The target is a DUF5348 domain-containing protein from Bacillus: MKKEMKVEVTEDFSIYDHTGKVLLQEFREGEQYDVKLNDDTWEFICGETVAAEYDQFGKLTVHDCFKVIQ

The starting nanobody, numbered sequentially along its chain: QVQLVESGGGSVQAGGSLRLSCAASGTTLSRYVVGWFRQAPGKEREGVAALRSSRGTTYYADSVKGRFTVSLDNAKNTVYLQMNSLKPEDTALYYCAARRPLANYYFVPQNYDYWGQGTQVTVSA

In silico complex, binder last:
Amino acid sequence: MKKEMKVEVTEDFSIYDHTGKVLLQEFREGEQYDVKLNDDTWEFICGETVAAEYDQFGKLTVHDCFKVIQ
Amino acid sequence: QVQLVESGGGSVQAGGSLRLSCAASGTTLSRYVVGWFRQAPGKEREGVAALRSSRGTTYYADSVKGRFTVSLDNAKNTVYLQMNSLKPEDTALYYCAARRPLANYYFVPQNYDYWGQGTQVTVSA
């Protein structure tokens, strides 16, 4: 089971706060992040979003705006 | 690439039930957070329910808790919104939306990438 990876953003997207008016985080295509598995949630958290996660069957799913590069 | 198509809207008397469907193509909804939103005339779009499909975790607005249930059928790649005990104030255009998993902020429309066309729900007194 992978516990760490490097991911790259594959398209631009943004995360807004509960009001929809405050930009909390902006991801730009080509940005790279080192992410670690959260043992409680089985997610690779990347700031305000999740880059990848293990599903209820133990399969690793990488989300569409990210790709694994290491 | 990702397309969402809602169905199941219609007219019903207060106290009645409807089940909305959101069928997806171009991806599998099990990789997404799926949100249901609604918009009544002259009002802002508001979050109603959300499903974190990978975990089966659900979230509801206080105004619909105990009356609405969101669920996923993986085999059909379809998310449902079961609406029971409907009230006139539930009248709105209902949308499904999908987003890569979020850590928070499930009821913020600006955080969703893909949207359906909407399906009308009308509840008569």
């Amino acid at each position: 089971m992978k516990k760490e990876m490097k991911v790259e953003v594959t398209e631009d997207f943004s995360i807004y706060d509960h009001t929809g008016k405050v930009l909390l985080q902006e991801f730009r295509e080509g940005e790279q992040y080192d992410v670690k598995l959260n043992d409680d949630t089985w997610e690779f958290i990347c700031g305000e979003t999740v880059a990848a996660e293990y599903d209820q069957f133990g399969k690793l799913t990488v989300h569409d705006c990210f790709k694994v590069i290491q | 690439q990702v397309q969402l198509v809602e169905s199941g809207g219609g007219s019903v008397q207060a106290g009645g039930s409807l089940r909305l469907s959101c069928a997806a193509s171009g991806t599998t909804l099990s990789r997404y957070v799926v949100g249901w939103f609604r918009q009544a005339p002259g009002k802002e779009r508001e979050g109603v329910a959300a499903l974190r499909s990978s975990r089966g975790t659900t979230y509801y607005a206080d105004s619909v808790k105990g009356r609405f249930t969101v669920s996923l059928d993986n085999a059909k790649n379809t998310v449902y919104l079961q609406m029971n005990s409907l009230k006139p104030e539930d009248t709105a255009l209902y949308y499904c939306a999908a987003r890569r998993p979020l850590a928070n902020y499930y009821f913020v429309p600006q955080n969703y990438d893909y949207w359906g066309q909407g399906t009308q729900v009308t509840v008569s007194a």

All structures and binding outcomes here come from prediction, and none has been measured.

Trial 1. The starting nanobody has no reliable placement on the target, so A103 in its CDR3 loop has no known partners. What does A103L do?

Result: It is predicted to strengthen binding and becomes the baseline, the design on which further mutations are made. L103 rests against target I45, E48 and V50, and its backbone hydrogen-bonds to that of E48. The larger side chain probably covers a hydrophobic patch that alanine cannot.

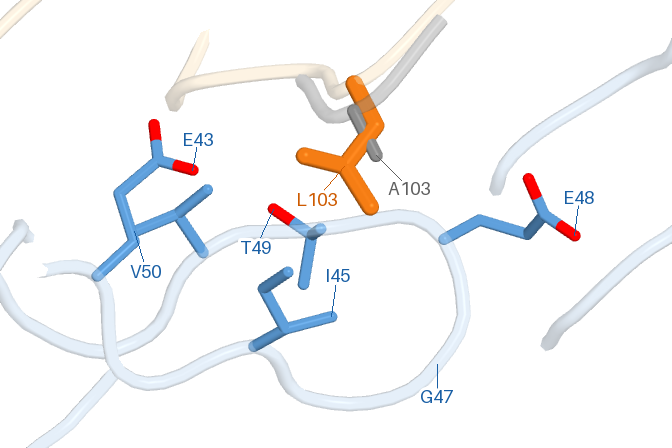
A103L, with the old side chain gray, the new one orange, and target residues including I45, E48 and V50 blue. Throughout, dashed lines are the polar contacts of just the one model drawn; a bond that most other predictions lack is treated as absent in the text.

Trial 2. Binder R31 in CDR1 forms a salt bridge with target D64, and S54 in CDR2 hydrogen-bonds to target E53. How do R31S and S54P fare together?

Result: The pair scores about level with the baseline and is not kept. S31 makes a backbone hydrogen bond to target H63, while P54 lies against target E53 and D55. Binder R55 now leans on target W42, losing its salt bridge to E53 and its hydrogen bonds to the T41 and W42 backbones. Gains and losses may cancel.

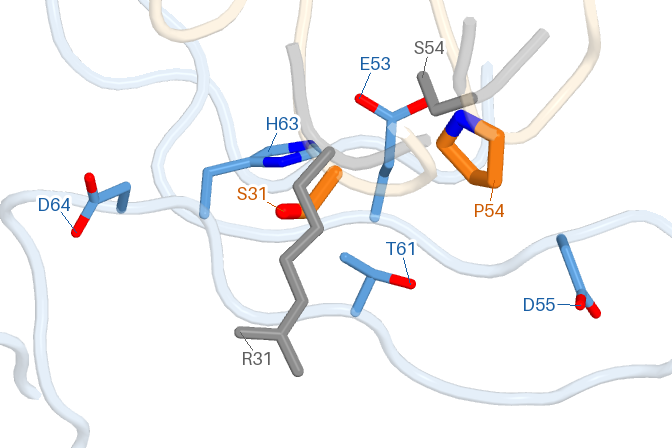
R31S and S54P with target E53, D55, H63 and D64.

Trial 3. What if R31S is made alone, replacing the arginine that pairs with target D64?

Result: Predicted binding is essentially unchanged, and the baseline stands. S31 only grazes target H63, suggesting that the salt bridge adds little in this design.

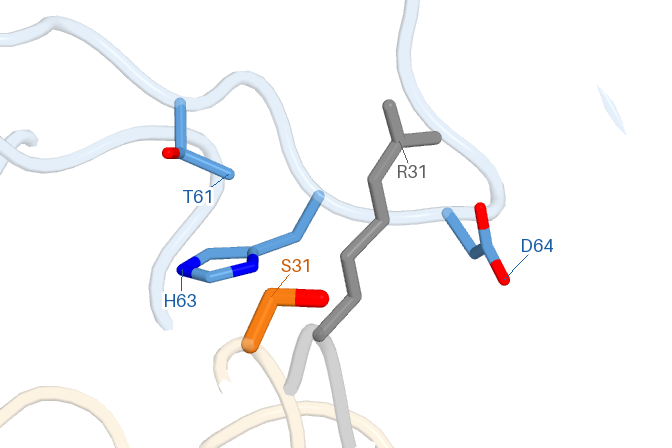
R31S with target T61, H63 and D64.

Trial 4. S54A removes the binder hydroxyl that hydrogen-bonds to target E53. What follows?

Result: The variant scores below the baseline and is dropped. It cannot be placed reliably on the target. The missing hydroxyl is an incomplete explanation, since proline also lacks it and is tolerated alongside R31S. Loop shape may matter too.

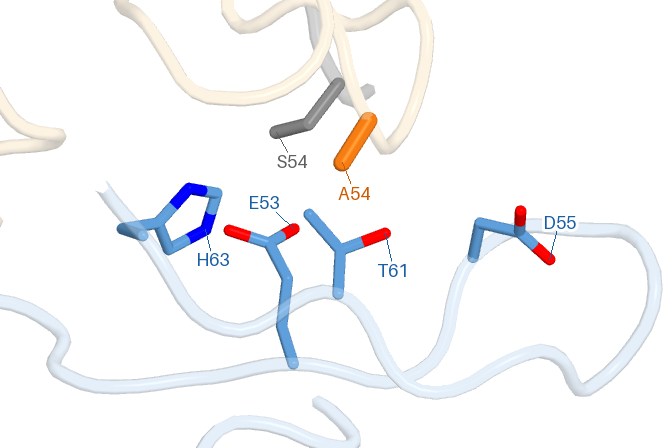
S54A with target E53, D55, T61 and H63.

Trial 5. Y105 in CDR3 lies against target D17, H18 and L24. How does Y105K compare?

Result: It is predicted to bind far more weakly, so tyrosine stays. No dependable binding arrangement emerges. Although lysine could in principle pair with target D17, this surface seems to suit a broad ring better than a flexible, charged chain.

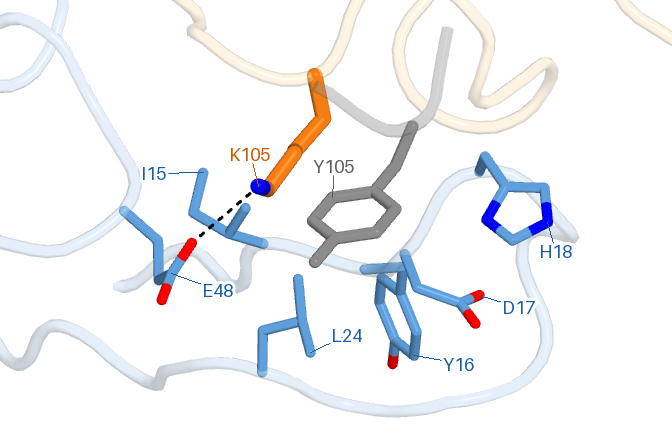
Y105K with target D17, H18 and L24.

Trial 6. R52 in CDR2 forms salt bridges with target E43 and E53. R100 in CDR3 pairs with target E11 and touches C65. What is the effect of R52L plus R100N?

Result: The double mutant is predicted to bind more tightly and becomes the baseline. N100 sits against target H63 and D64 and hydrogen-bonds to the D64 backbone. L52 has no consistent partner, and binder R55 loses its bonds to target T41, W42 and E53. The asparagine contacts may outweigh these losses, but this trial alone cannot separate the mutations.

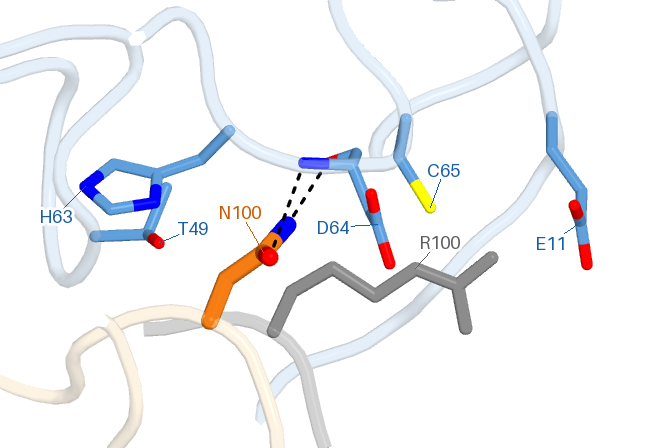
R100N with target E11, H63, D64 and C65.

Trial 7. R99 in CDR3 only brushes target F13, S14, I15 and T49. What happens with R99M?

Result: The mutation is predicted to weaken binding greatly and is discarded. The nanobody's placement becomes uncertain, which such light contacts do not explain.

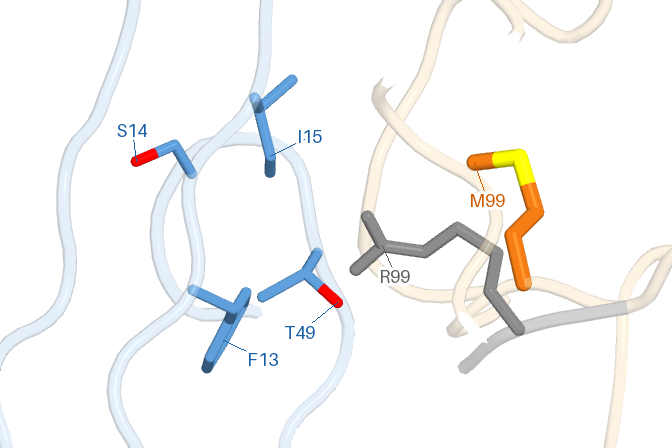
R99M overlaid on the earlier pose, with target F13, S14, I15 and T49.

Trial 8. N111 in CDR3 nestles against target I15 and Y16 and hydrogen-bonds to the Y16 backbone. Where does N111D score?

Result: It scores far below the baseline, and asparagine is retained. The variant finds no convincing position on the target. Aspartate is similar in size, but its side chain cannot donate a hydrogen bond, and its charge is probably costly against this acidic target.

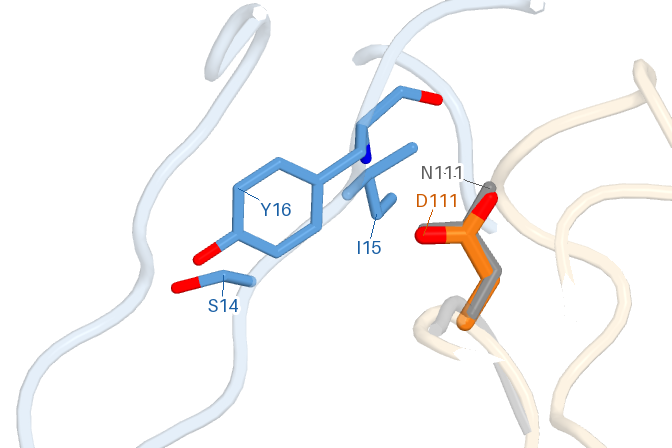
N111D overlaid on the earlier pose, with target S14, I15 and Y16.

Trial 9. Binder L103 currently contacts target I45 and E48, with a backbone-to-backbone hydrogen bond to E48. What does L103Y change?

Result: This variant is predicted to bind more weakly, so leucine remains. Y103 keeps the same contacts, while binder N100 loses touch with target H63. The contacts give no clear cause, though the bulkier ring may shift the loop.

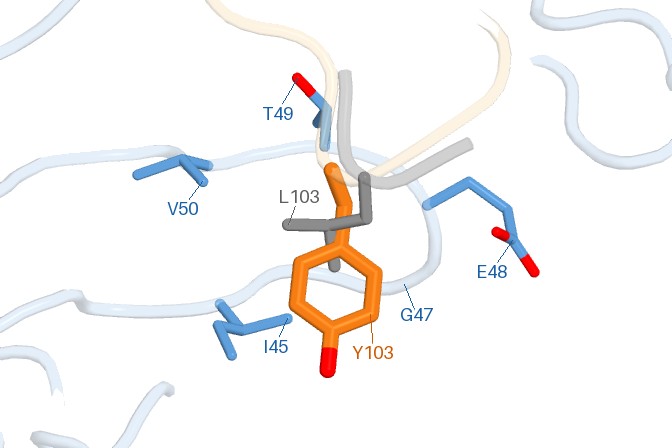
L103Y with target I45, E48 and V50.

Trial 10. Y32 in CDR1 hydrogen-bonds to target D64. How does Y32K fare?

Result: It scores below the baseline and is set aside. K32 does form a salt bridge with target D64, but a mobile lysine that must shed water may gain less from the contact than a rigid tyrosine does.

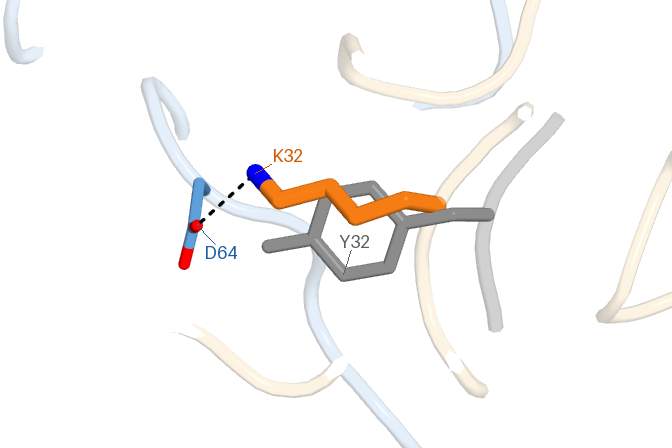
Y32K with target D64.

Trial 11. Binder L52 makes no lasting contact with the target. What comes of L52R, which restores the original residue?

Result: The reversal is predicted to strengthen binding and gives the new baseline. R52 again bridges target E43 and E53, and binder R55 recovers its bonds to target E53 and the T41 backbone. Binder L103 regains target V50, while binder N100 loses target H63. Positive charge appears to suit these glutamates. This design differs from the trial 1 baseline only by R100N, so the gain in trial 6 can now be assigned to that mutation.

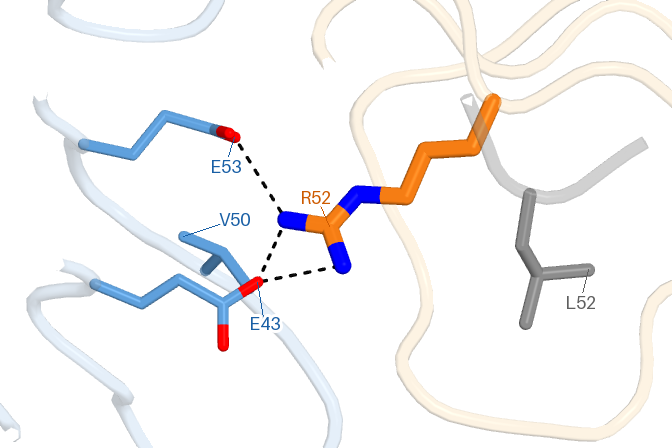
L52R with target E43, V50 and E53.

Trial 12. Binder R31 now touches target T61 as well as pairing with D64. What does R31S do in this setting?

Result: The variant is predicted to bind more tightly and takes over as the baseline. S31 just skims target H63, as in trial 3, so its contacts do not explain the different outcome. The backgrounds differ only at binder position 100, and perhaps a small residue at 31 leaves target D64 freer to engage N100.

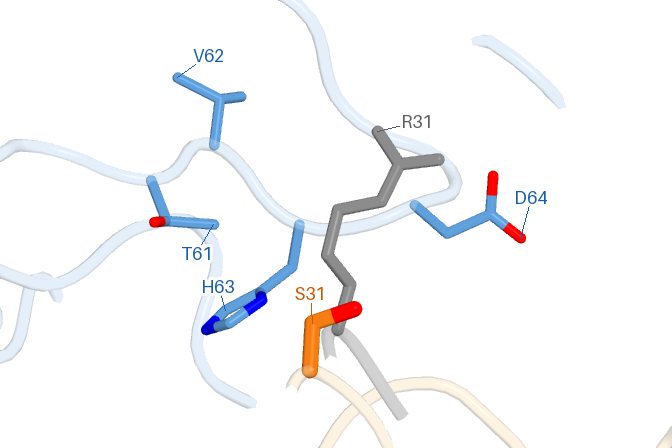
R31S with target T61, V62, H63 and D64.

Trial 13. Binder N100 rests on target D64 and hydrogen-bonds to its backbone. How does N100V compare?

Result: Valine scores far below the baseline and is not adopted. It touches target F13, D64 and C65, but its side chain cannot form the hydrogen bond, a loss that nonpolar contact apparently does not repay.

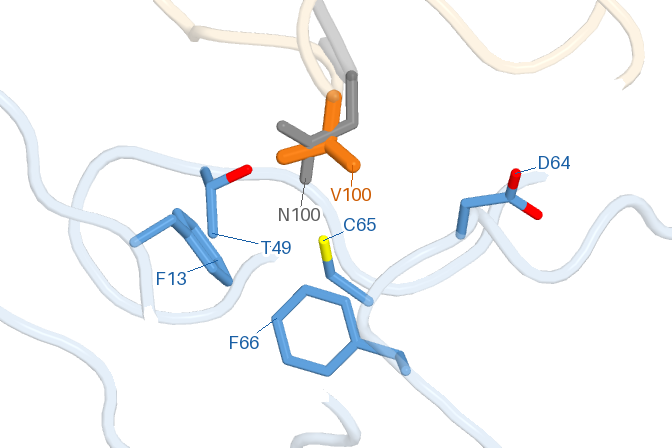
N100V with target F13, D64 and C65.

Trial 14. N100W puts a large ring in place of the same binder amide at target D64. What is the outcome?

Result: It is predicted to weaken binding, and N100 stays. W100 reaches target F13, H63, D64 and C65 and hydrogen-bonds to T49. Binder P101 gains a backbone hydrogen bond with target V50, and binder L102 meets target T49. However, the bond to the target D64 backbone is gone, and binder L103 loses target V50. The added contacts seem to compensate only partly.

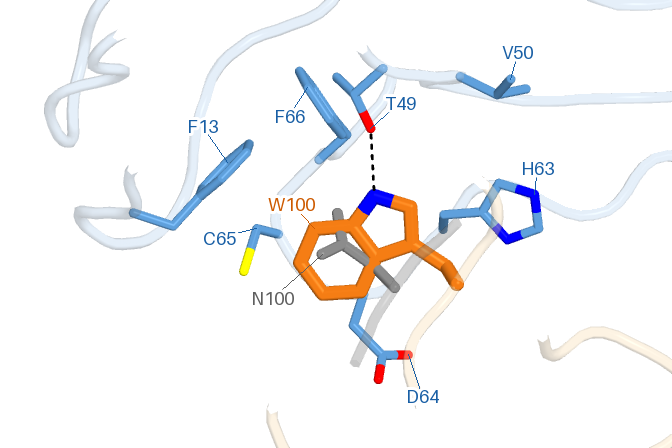
N100W with target F13, T49, H63, D64 and C65.

Trial 15. Binder R99 still makes only glancing contact with target F13, S14, I15 and T49. What about R99V?

Result: The variant is predicted to bind more weakly, leaving the baseline in place. V99 has no persistent target partner. Since methionine also does poorly, arginine may support the shape of CDR3 or supply useful charge, though the contacts establish neither.

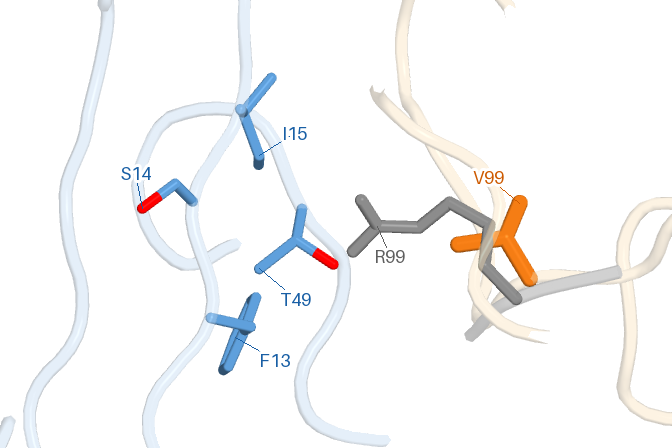
R99V with target F13, S14, I15 and T49.

Trial 16. R55 in CDR2 hydrogen-bonds to the target T41 backbone, lies along E43 and forms a salt bridge with E53. What does R55V do?

Result: It scores far below the baseline and is rejected. The complex no longer has a trustworthy arrangement. Valine probably lacks both the reach and the charge for this acidic patch.

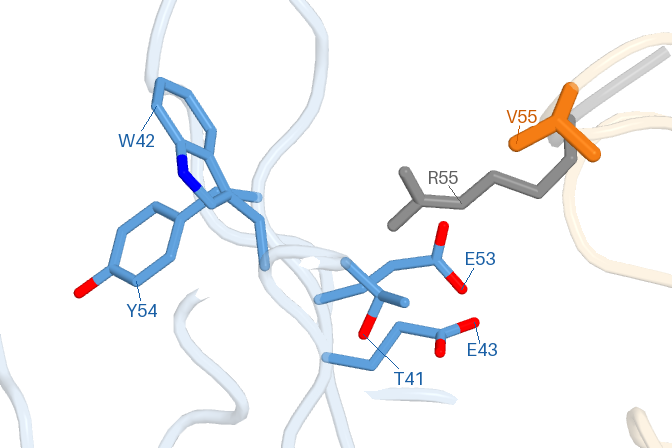
R55V overlaid on the earlier pose, with target T41, E43 and E53.

Trial 17. How does the nanobody respond when N100Y replaces the asparagine bonded to the target D64 backbone?

Result: It is predicted to bind much more weakly, so the baseline holds. Y100 hydrogen-bonds to target E11 and contacts E11, D64 and C65. Like valine and tryptophan, it gives up the D64 backbone bond, and a hydrogen bond elsewhere appears to be no substitute.

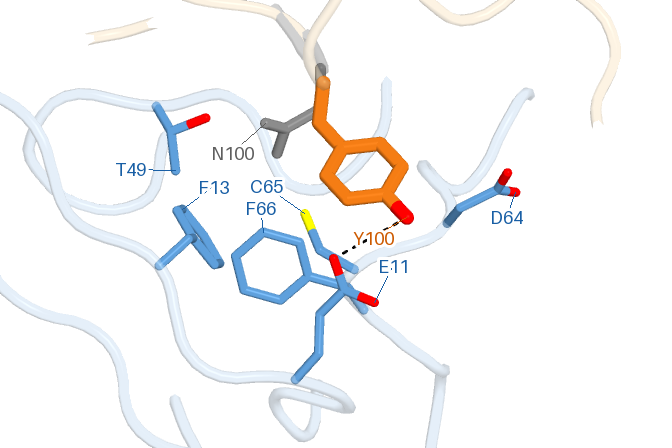
N100Y with target E11, D64 and C65.

Trial 18. Binder S31 is in faint contact with target H63. Where does S31K score?

Result: Lysine scores below the baseline, and serine is kept. K31 forms a salt bridge with target D64 and a backbone hydrogen bond to H63, while binder R55 gains a bond to the target W42 backbone. These additions do not explain the decline. As with arginine, a long cationic chain here may interfere with binder N100 at target D64.

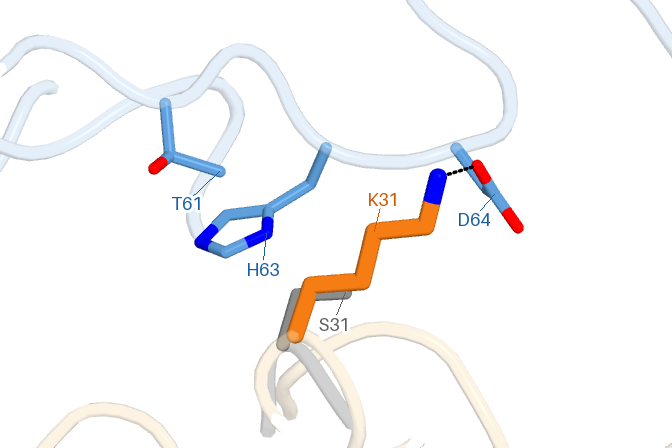
S31K with target T61, H63 and D64.

Trial 19. Binder R55 engages target E43, E53 and the T41 backbone. What follows from R55L?

Result: The mutation is predicted to weaken binding sharply and is not carried forward. L55 scarcely reaches target T41 and E43. Together with R55V, this suggests a need for a long, positive side chain. The individual bonds may matter less, since R55 loses them in trials 2 and 6 without a net penalty.

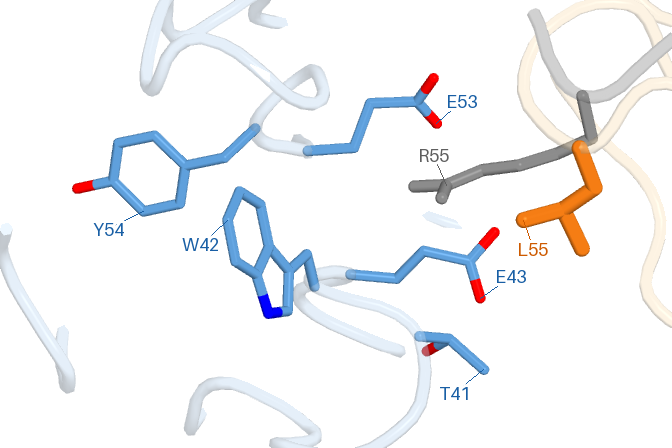
R55L with target T41, E43 and E53.

The best design overall carries R31S, R100N and A103L: QVQLVESGGGSVQAGGSLRLSCAASGTTLSSYVVGWFRQAPGKEREGVAALRSSRGTTYYADSVKGRFTVSLDNAKNTVYLQMNSLKPEDTALYYCAARNPLLNYYFVPQNYDYWGQGTQVTVSA

It scores far above the starting nanobody, and its modelled interface is moderately confident.

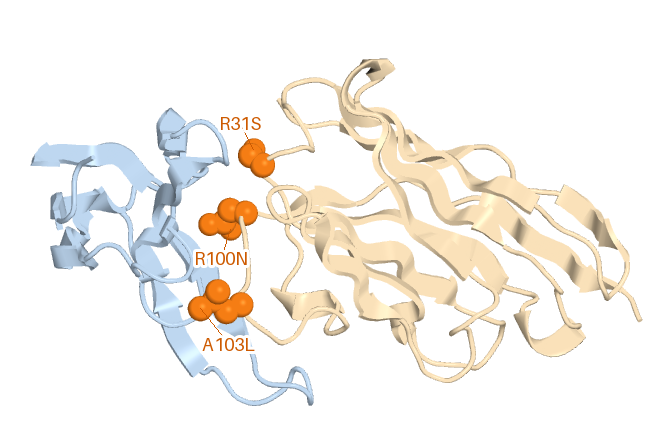
The final complex, with the target pale blue, the binder pale orange, and side chains that differ from the start as orange spheres.

The predictions favor a binder whose CDR3 combines hydrophobic contact with hydrogen bonds to the target's backbone. Leucine at 103 suits target I45, E48 and V50, and tyrosine at 105 suits target D17, H18 and L24. Asparagine is preferred at 100 and 111, where its neutral amide bonds to the backbones of target D64 and Y16, respectively. Arginine is favored at 99 despite its light contact. Binder P101, L102, N104, V108 and Q110 also line the interface but are untested.

In CDR2, the predictions favor arginines at 52 and 55 facing target E43 and E53, with serine at 54, where proline also appears tolerable. In CDR1, they favor tyrosine at 32 against target D64 and, once binder N100 is present, a small serine at 31.

The binder changes to avoid, on these predictions, are aliphatic replacements for the arginines at 52, 55 and 99, lysine at 31, 32 or 105, alanine at 54, aspartate at 111, tyrosine at 103, and valine or large rings at 100. An extra salt bridge or a wider spread of contacts does not by itself bring tighter predicted binding to this target.